The target is a BolA/IbaG family iron-sulfur metabolism protein from Myxococcia, or possibly one domain of it. Its site is a largely helical surface bordered by loops and strands. The binder is an antibody Fv.

Target sequence: MSVHLTTYSGDINDAIRTAITAKLPDAVVEVGGGGGHWTLVVTSAAFAGQSMLASHRLVMAAIAHLMAGDGAPVHAVDKLTTRTP

Starting antibody: VH: QVQLQESGPGLVKPSETLSLTCTVSGGSVRNADLSWIRQPPGKGLEWIGYIDHRRKTKYNPSLKSRVTISVDTAKNQFSLNLNSVTAADTAVYYCARDSPSDDDSSPEWSGFSVWGQGTPVTVSS VL: DIVMTQSPLSLPVTPGEPASMSCRSSQSRLDEDEISLLDWYLQKPGQSPQLLIYLVSLRASGVSDRFSGSGSGTNFTLKISRVEAEDVGVYYCMQADQIPYTFGPGTKVDIK

Computed backbone of the complex, before any changes:
Amino acid sequence: MSVHLTTYSGDINDAIRTAITAKLPDAVVEVGGGGGHWTLVVTSAAFAGQSMLASHRLVMAAIAHLMAGDGAPVHAVDKLTTRTP
Amino acid sequence: QVQLQESGPGLVKPSETLSLTCTVSGGSVRNADLSWIRQPPGKGLEWIGYIDHRRKTKYNPSLKSRVTISVDTAKNQFSLNLNSVTAADTAVYYCARDSPSDDDSSPEWSGFSVWGQGTPVTVSS
Amino acid sequence: DIVMTQSPLSLPVTPGEPASMSCRSSQSRLDEDEISLLDWYLQKPGQSPQLLIYLVSLRASGVSDRFSGSGSGTNFTLKISRVEAEDVGVYYCMQADQIPYTFGPGTKVDIK
């Protein structure tokens, strides 16, 4: 319910998708939420054979720069799902 | 909220097997990876290994020949067995898991966000 | 193995003042120049470690905004903007980029 104020001036959905596909070129990214609180579903072959922790780490490491600082466009990832194709 | 509790004997004789259990409450063993981490008296932390949600394990190479981590889904528990212990294995043993799971409200998605309280183990004659 | 070092090993602090500590990773392989899965943990006296910072700079749930993490490559910093008595304990950094996960030796923070 709370509104997260951000100093980021771009399309945040595109920033999230771009960040993830830069690390995972085959990824299909579904972005939900807003106001700083985001829901992500990421589908990539990179998750095959990976632990849940390793899969989550790949996604979170890709977007961590979008979460840093008080004005960051991504304040929280409220739900993260990683899937194989 | 997810909680972890270690249990097992506090005293183990040299050359025997150390066996510990980590009981998960408020969540499922199926929803996260679990690590075992130990801390010798007055010293830092050493990662022992993890078991993932698919029951695959990774171990610290320094301990790999002696360690087994396993899961019992019926009891919602993880276990640590460390064979052929010596005085060097005296430590407080922790279980710790990543966050989050689908039954957890901690939104970190990386890092050991939940730790047990630790169980001291002494290896002595 | 990636070796983590921390400085200082002992950090006496005065309540109300800022504090800062460092963590550095070795470069043990040709293809590993950077740590991105860097955590900070606080172990208060007599307690289990608790997660403070993950992914270099992200605060864990419930952690005071007095704590901030920064860094890149092999050099990382944890700062406390205004120290409180409850901040006493040992601060460990940990890398999770490679097996085995490795902790630094800790920075012990005490009130002077």

Heavy and light chain residues carry the prefixes H: and L:, target residues have none, and numbering runs sequentially along each chain. All structures and binding outcomes here are computed, not measured. Each variant is built on, and compared with, the current lead, initially the starting antibody.

What does H:D98R/L:L55D do? H:D98 rests against L53, and L:L55 against M60, A61 and A64.

Prediction: The variant is a poorer predicted binder. It has no reliable pose, so its contacts are unknown. Both substitutions put a charge beside nonpolar side chains, and the new aspartate may be especially costly to bury.

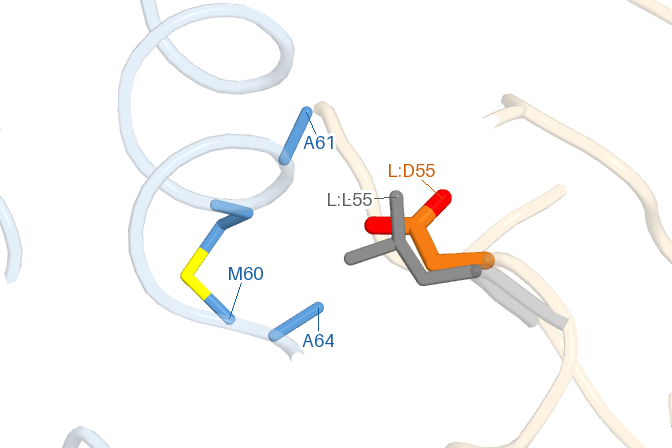
L:L55D near M60, A61 and A64, overlaid on the earlier pose, with the old side chain gray, the new one orange and target residues blue. Only one of the repeated predictions is pictured each time, with dashes for its possible hydrogen bonds; the text follows the consensus of the predictions, so the two can differ.

How does L:L37V/L:L55F/L:L58M fare? L:L37 lies against R57, L:L55 covers M60, A61 and A64, and L:L58 meets A64, M67 and A68.

Prediction: Predicted binding is poorer, again without a dependable pose. All three side chains stay hydrophobic, so shape may be the problem.

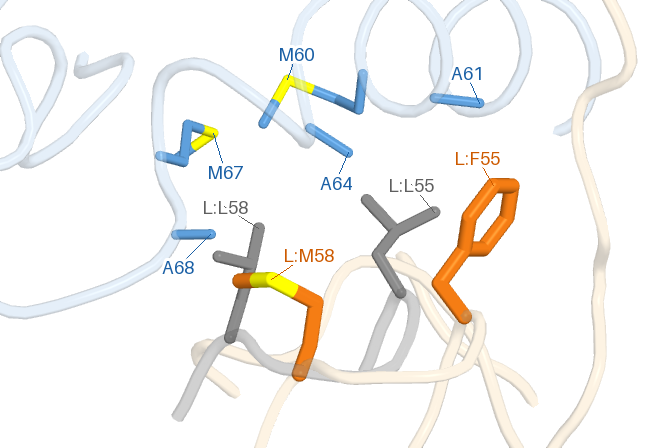
L:L55F and L:L58M with M60, A61, A64, M67 and A68.

What follows from H:H53E/H:G111I? H:H53 touches S51 and M52 and hydrogen-bonds to the M52 backbone, while H:G111 has no lasting contact.

Prediction: This is a far better predicted binder and becomes the current lead. H:E53 keeps the histidine's contacts, H:I111 reaches L53, and H:R54 meets Q50, although H:D33 and H:W109 lose backbone hydrogen bonds. Covering L53 with isoleucine plausibly helps, but neither substitution is tested alone.

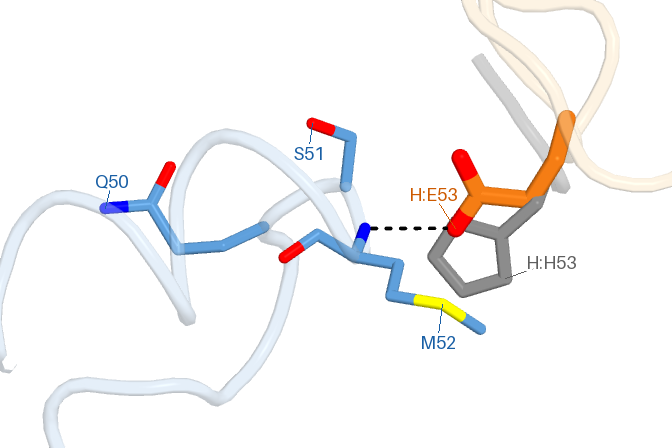
H:H53E with Q50, S51 and M52.

What happens with L:L37S/L:L55M/L:L58M? In the current lead, these leucines contact R57, the M60/A61 pair and M67, respectively.

Prediction: A poorer predicted binder results. L:S37 hydrogen-bonds to R57, L:M55 adds R57, and L:M58 adds A64. Despite the extra contacts, flexible methionines and a small serine may fit less snugly than the leucines.

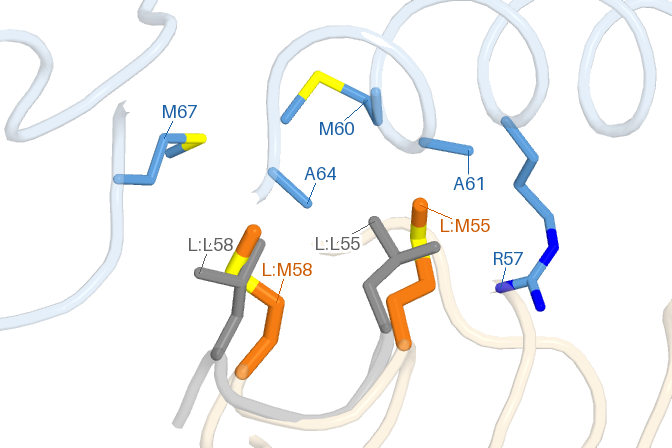
L:L55M and L:L58M with R57, M60, A61, A64 and M67.

How does H:P107E/L:S36Y/L:L55I compare? H:P107 grazes V77 and D78, L:S36 grazes A61, and L:L55 sits on M60 and A61.

Prediction: It is a poorer predicted binder. L:Y36 reaches K23, L:I55 adds R57, and L:D39 forms a salt bridge with R57, while H:E107 finds no stable partner. These contacts do not explain the decline, though glutamate near D78 could be unfavorable.

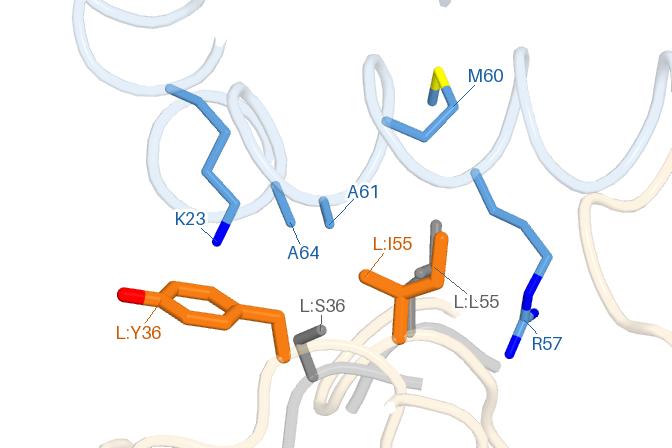
L:L55I and L:S36Y with K23, R57, M60, A61 and A64.

What is the effect of H:D98L/H:W109L/L:A96W? H:D98 contacts L53, H:W109 spans H56, M60, V77 and L80, and L:A96 brushes R57.

Prediction: The variant is a far poorer predicted binder, and its pose moves. H:L98 and L:W96 both touch L53, but H:L109 retains only M60. Leucine is probably too small to replace the aromatic ring, and the added light chain bulk may contribute.

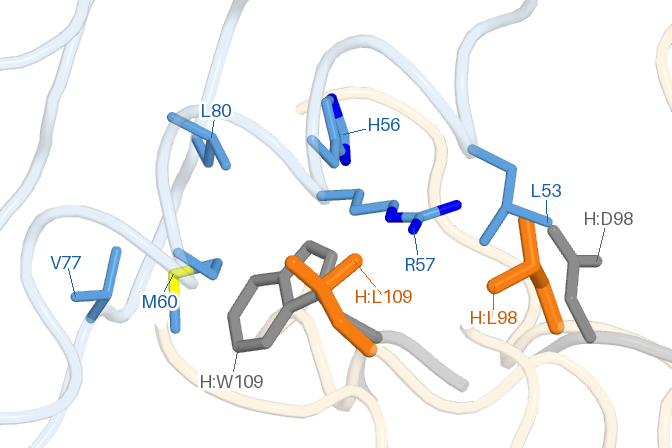
H:W109L and H:D98L with L53, H56, R57, M60, V77 and L80.

Where does H:E53H/L:L58Q lead? H:E53 lies against S51 and M52 and bonds to the M52 backbone, while L:L58 touches M67.

Prediction: Predicted binding is far poorer. H:H53 keeps the packing without the hydrogen bond, and H:R54 loses its contacts with G49 and Q50. L:Q58 still meets M67, but with a polar side chain. Either change could be responsible.

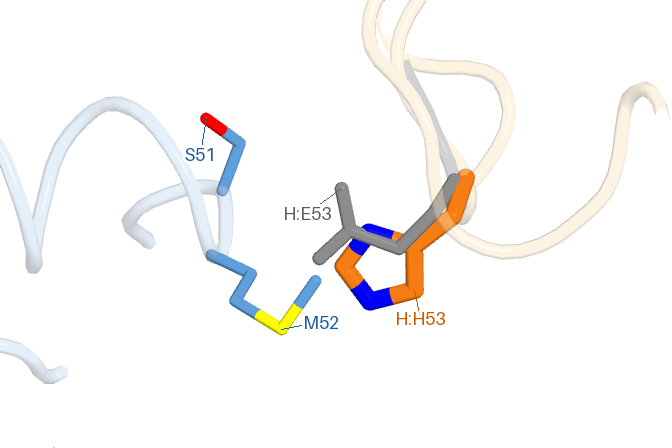
H:E53H with S51 and M52.

What about H:D52W/H:E53Q/L:A96S? H:D52 touches S51, H:E53 holds S51 and M52, and L:A96 only skims R57.

Prediction: It is about as good a predicted binder as the current lead, which stays. H:W52 spreads over G49, Q50 and S51, and L:S96 hydrogen-bonds to R57. H:Q53 disengages, and H:R54 loses G49 and Q50, so gains and losses may cancel.

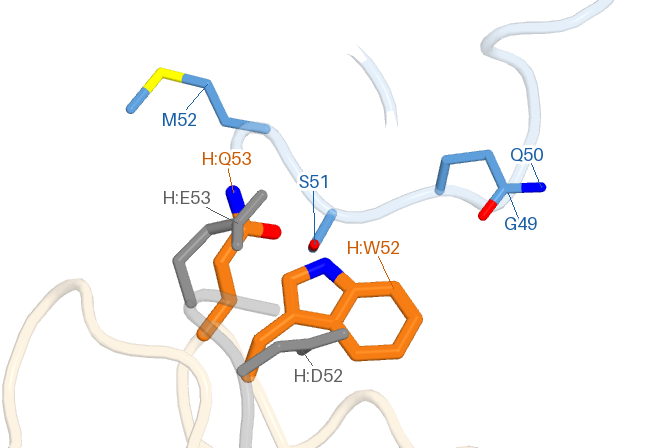
H:D52W and H:E53Q with G49, Q50, S51 and M52.

Does H:D98G/H:W109F change anything? H:D98 sits against L53, and H:W109 against H56, M60, V77 and L80.

Prediction: Predicted binding is essentially unchanged, and the variant is not kept. H:G98 hardly reaches L53. H:F109 retains H56, M60 and L80, and its backbone hydrogen-bonds to R57. Phenylalanine preserves more of this patch than leucine did, suggesting that a broad ring suits it.

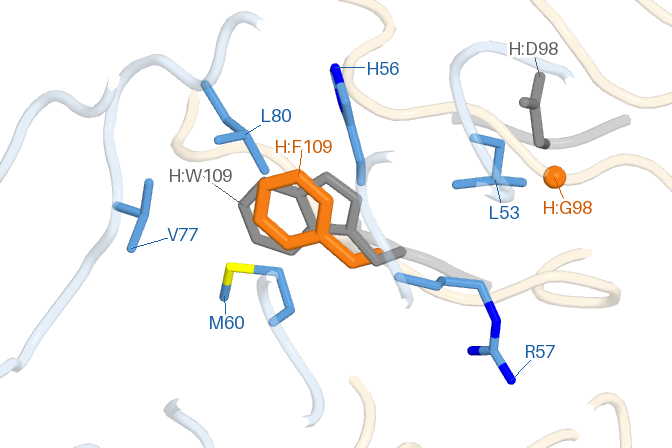
H:W109F and H:D98G with L53, H56, R57, M60, V77 and L80.

What comes of H:D98F/L:S57L? H:D98 contacts L53, whereas L:S57 has no regular partner.

Prediction: This better predicted binder becomes the current lead. H:F98 rests on L53, L:L57 covers A64 and A68, and H:P100 gains M52 and H56. Both substitutions match nonpolar side chains to nonpolar surface, a likely source of their joint benefit.

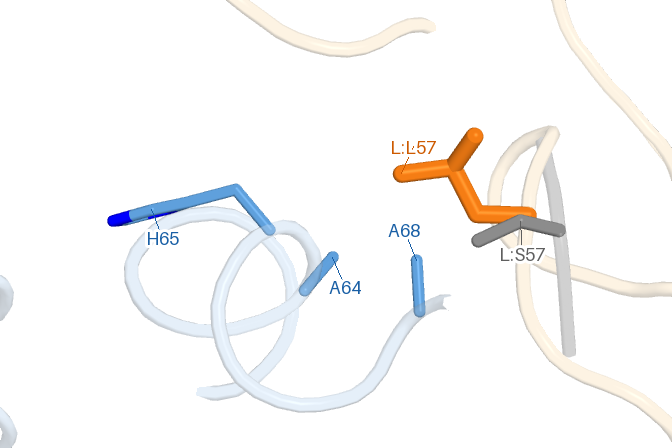
L:S57L with A64, H65 and A68.

How does H:R54K/H:D104E/H:P107T perform? H:R54 bonds to the G49 backbone and touches S51, H:D104 has no stable contact, and H:P107 leans on D78.

Prediction: The result is a poorer predicted binder. H:K54 bonds to the Q50 backbone instead, H:T107 leaves D78, and H:E104 just reaches it. Lost packing or the approach of two acidic groups may be to blame.

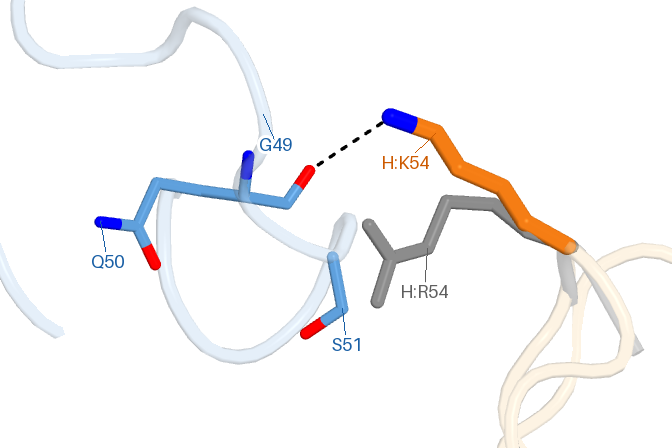
H:R54K with G49, Q50 and S51.

What does H:N31D/H:D104E bring? H:N31 lies against M52, and H:D104 makes no lasting contact.

Prediction: It is neither a better nor a poorer predicted binder, so the current lead stands. H:D31 only brushes M52, and H:E104 remains unengaged. Both positions seem peripheral.

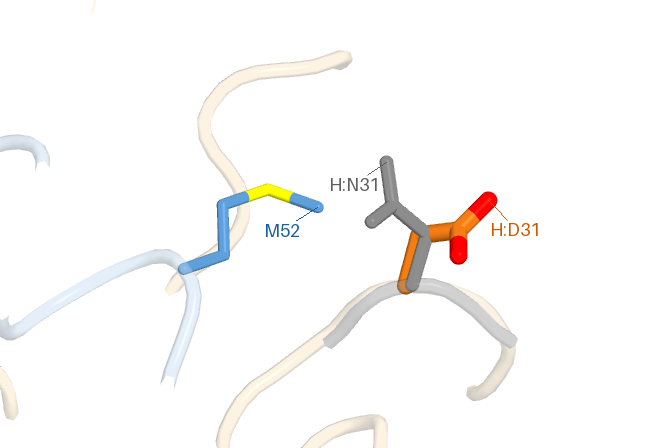
H:N31D with M52.

What happens under H:R54K/L:Y101W? H:R54 engages the G49 backbone and S51, while L:Y101 lightly touches R57.

Prediction: This is a far poorer predicted binder. H:K54 again switches to the Q50 backbone, and L:W101 has no consistent target contact. Such small contact changes do not explain the drop, though the larger ring might disturb neighboring loops.

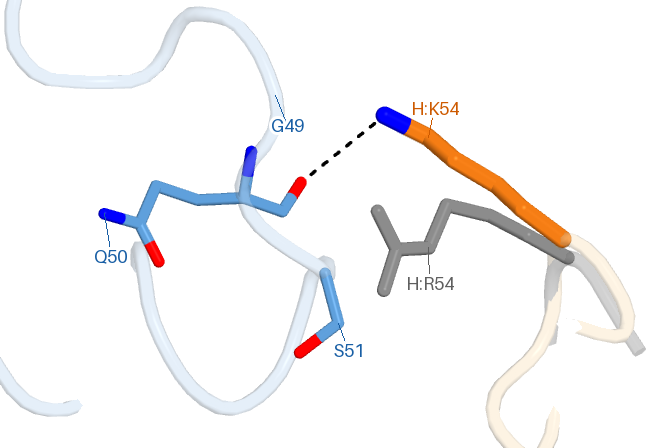
H:R54K beside G49, Q50 and S51.

How does H:R54K/H:P107T/H:S110E turn out? H:R54 contacts G49 and S51, H:P107 rests on D78, and H:S110 grazes R57.

Prediction: The variant is a better predicted binder and becomes the current lead. In a shifted pose, H:K54 bonds to the Q50 backbone, H:T107 skims D78, H:E108 gains A76, and H:P100 replaces H:F98 on L53. The earlier variant with H:R54K/H:P107T carried H:D104E instead and was poorer, which points toward H:S110E. H:E110 has no stable contact, so any benefit is probably indirect.

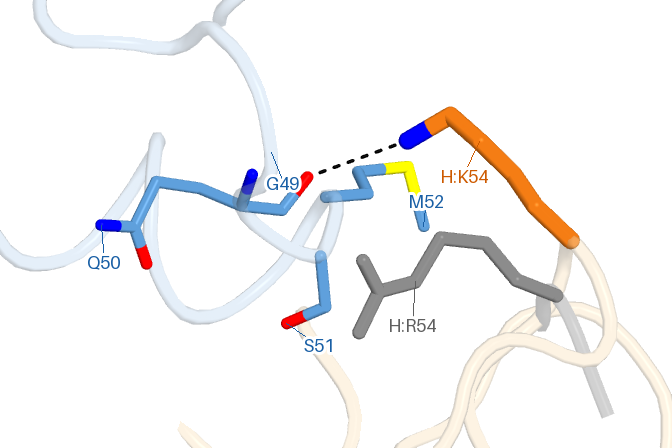
H:R54K with G49, Q50, S51 and M52.

What results from H:E53Y/L:L57I? H:E53 touches S51 and M52 and bonds to the M52 backbone, while L:L57 covers A64, H65 and A68.

Prediction: Predicted binding becomes far poorer as the pose moves. H:Y53 still packs but lacks the hydrogen bond, H:K54 loses its bond to Q50, and L:I57 only grazes the two alanines. Tyrosine's bulk and isoleucine's branching near the backbone may each spoil the fit.

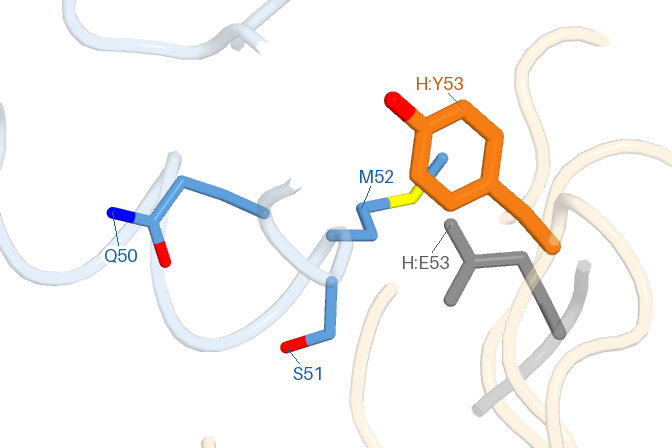
H:E53Y with Q50, S51 and M52.

What does H:D33S/H:D102N do? H:D33 hydrogen-bonds to S51 and touches L53, while H:D102 brushes D78 and K79.

Prediction: It makes a far poorer predicted binder. H:N102 gains H56 and a hydrogen bond to the L80 backbone, but H:S33 loses S51 and scarcely reaches L53. Three light chain leucines also shed contacts. The aspartate at H:33 may help seat the whole interface, though this pair cannot establish that.

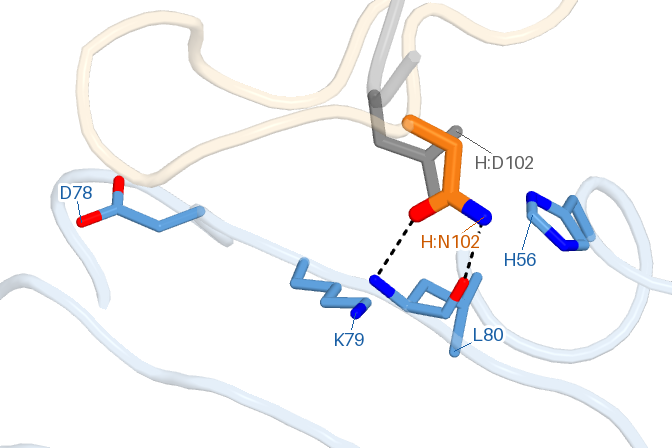
H:D102N with H56, D78, K79 and L80.

The best design carries H:H53E/H:R54K/H:D98F/H:P107T/H:S110E/H:G111I/L:S57L. It is a far better predicted binder than the starting antibody, with a confidently modelled interface.

Final antibody: VH: QVQLQESGPGLVKPSETLSLTCTVSGGSVRNADLSWIRQPPGKGLEWIGYIDEKRKTKYNPSLKSRVTISVDTAKNQFSLNLNSVTAADTAVYYCARFSPSDDDSSTEWEIFSVWGQGTPVTVSS VL: DIVMTQSPLSLPVTPGEPASMSCRSSQSRLDEDEISLLDWYLQKPGQSPQLLIYLVLLRASGVSDRFSGSGSGTNFTLKISRVEAEDVGVYYCMQADQIPYTFGPGTKVDIK

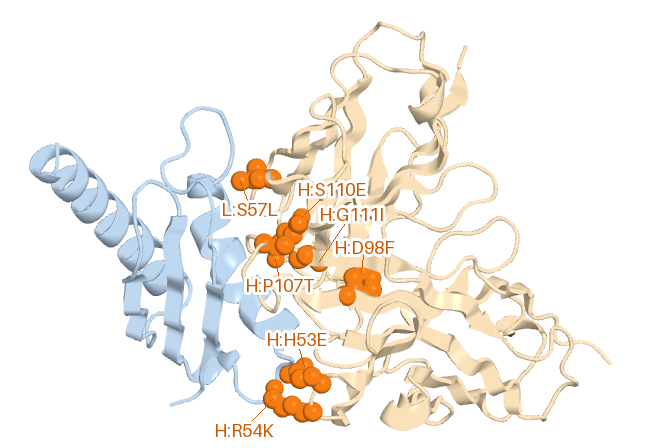
The whole final complex, with the target pale blue, the binder pale orange and side chains that differ from the start as orange spheres.

The predictions favor an aromatic ring at H:109, tryptophan or possibly phenylalanine, over H56, M60 and L80. Along the helical face from R57 to A68, they favor leucines at L:37, L:55, L:57 and L:58, with the acidic L:D39 pairing with R57. Near L53 and R57, they favor nonpolar side chains such as H:F98, H:P100 and H:I111.

The stretch from G49 to M52 suits hydrogen-bonding partners: H:D33 for S51, H:E53 for the M52 backbone, and H:K54 and H:K58 for the Q50 and G49 backbones. H:E110 is also worth keeping, although its role is unclear.

The predictions disfavor replacing the light chain leucines, even with other hydrophobic residues, as well as leucine at H:109, serine at H:33, tryptophan at L:101 and a switch from glutamate to a ring at H:53. Because substitutions always come in groups, each of these preferences remains an inference.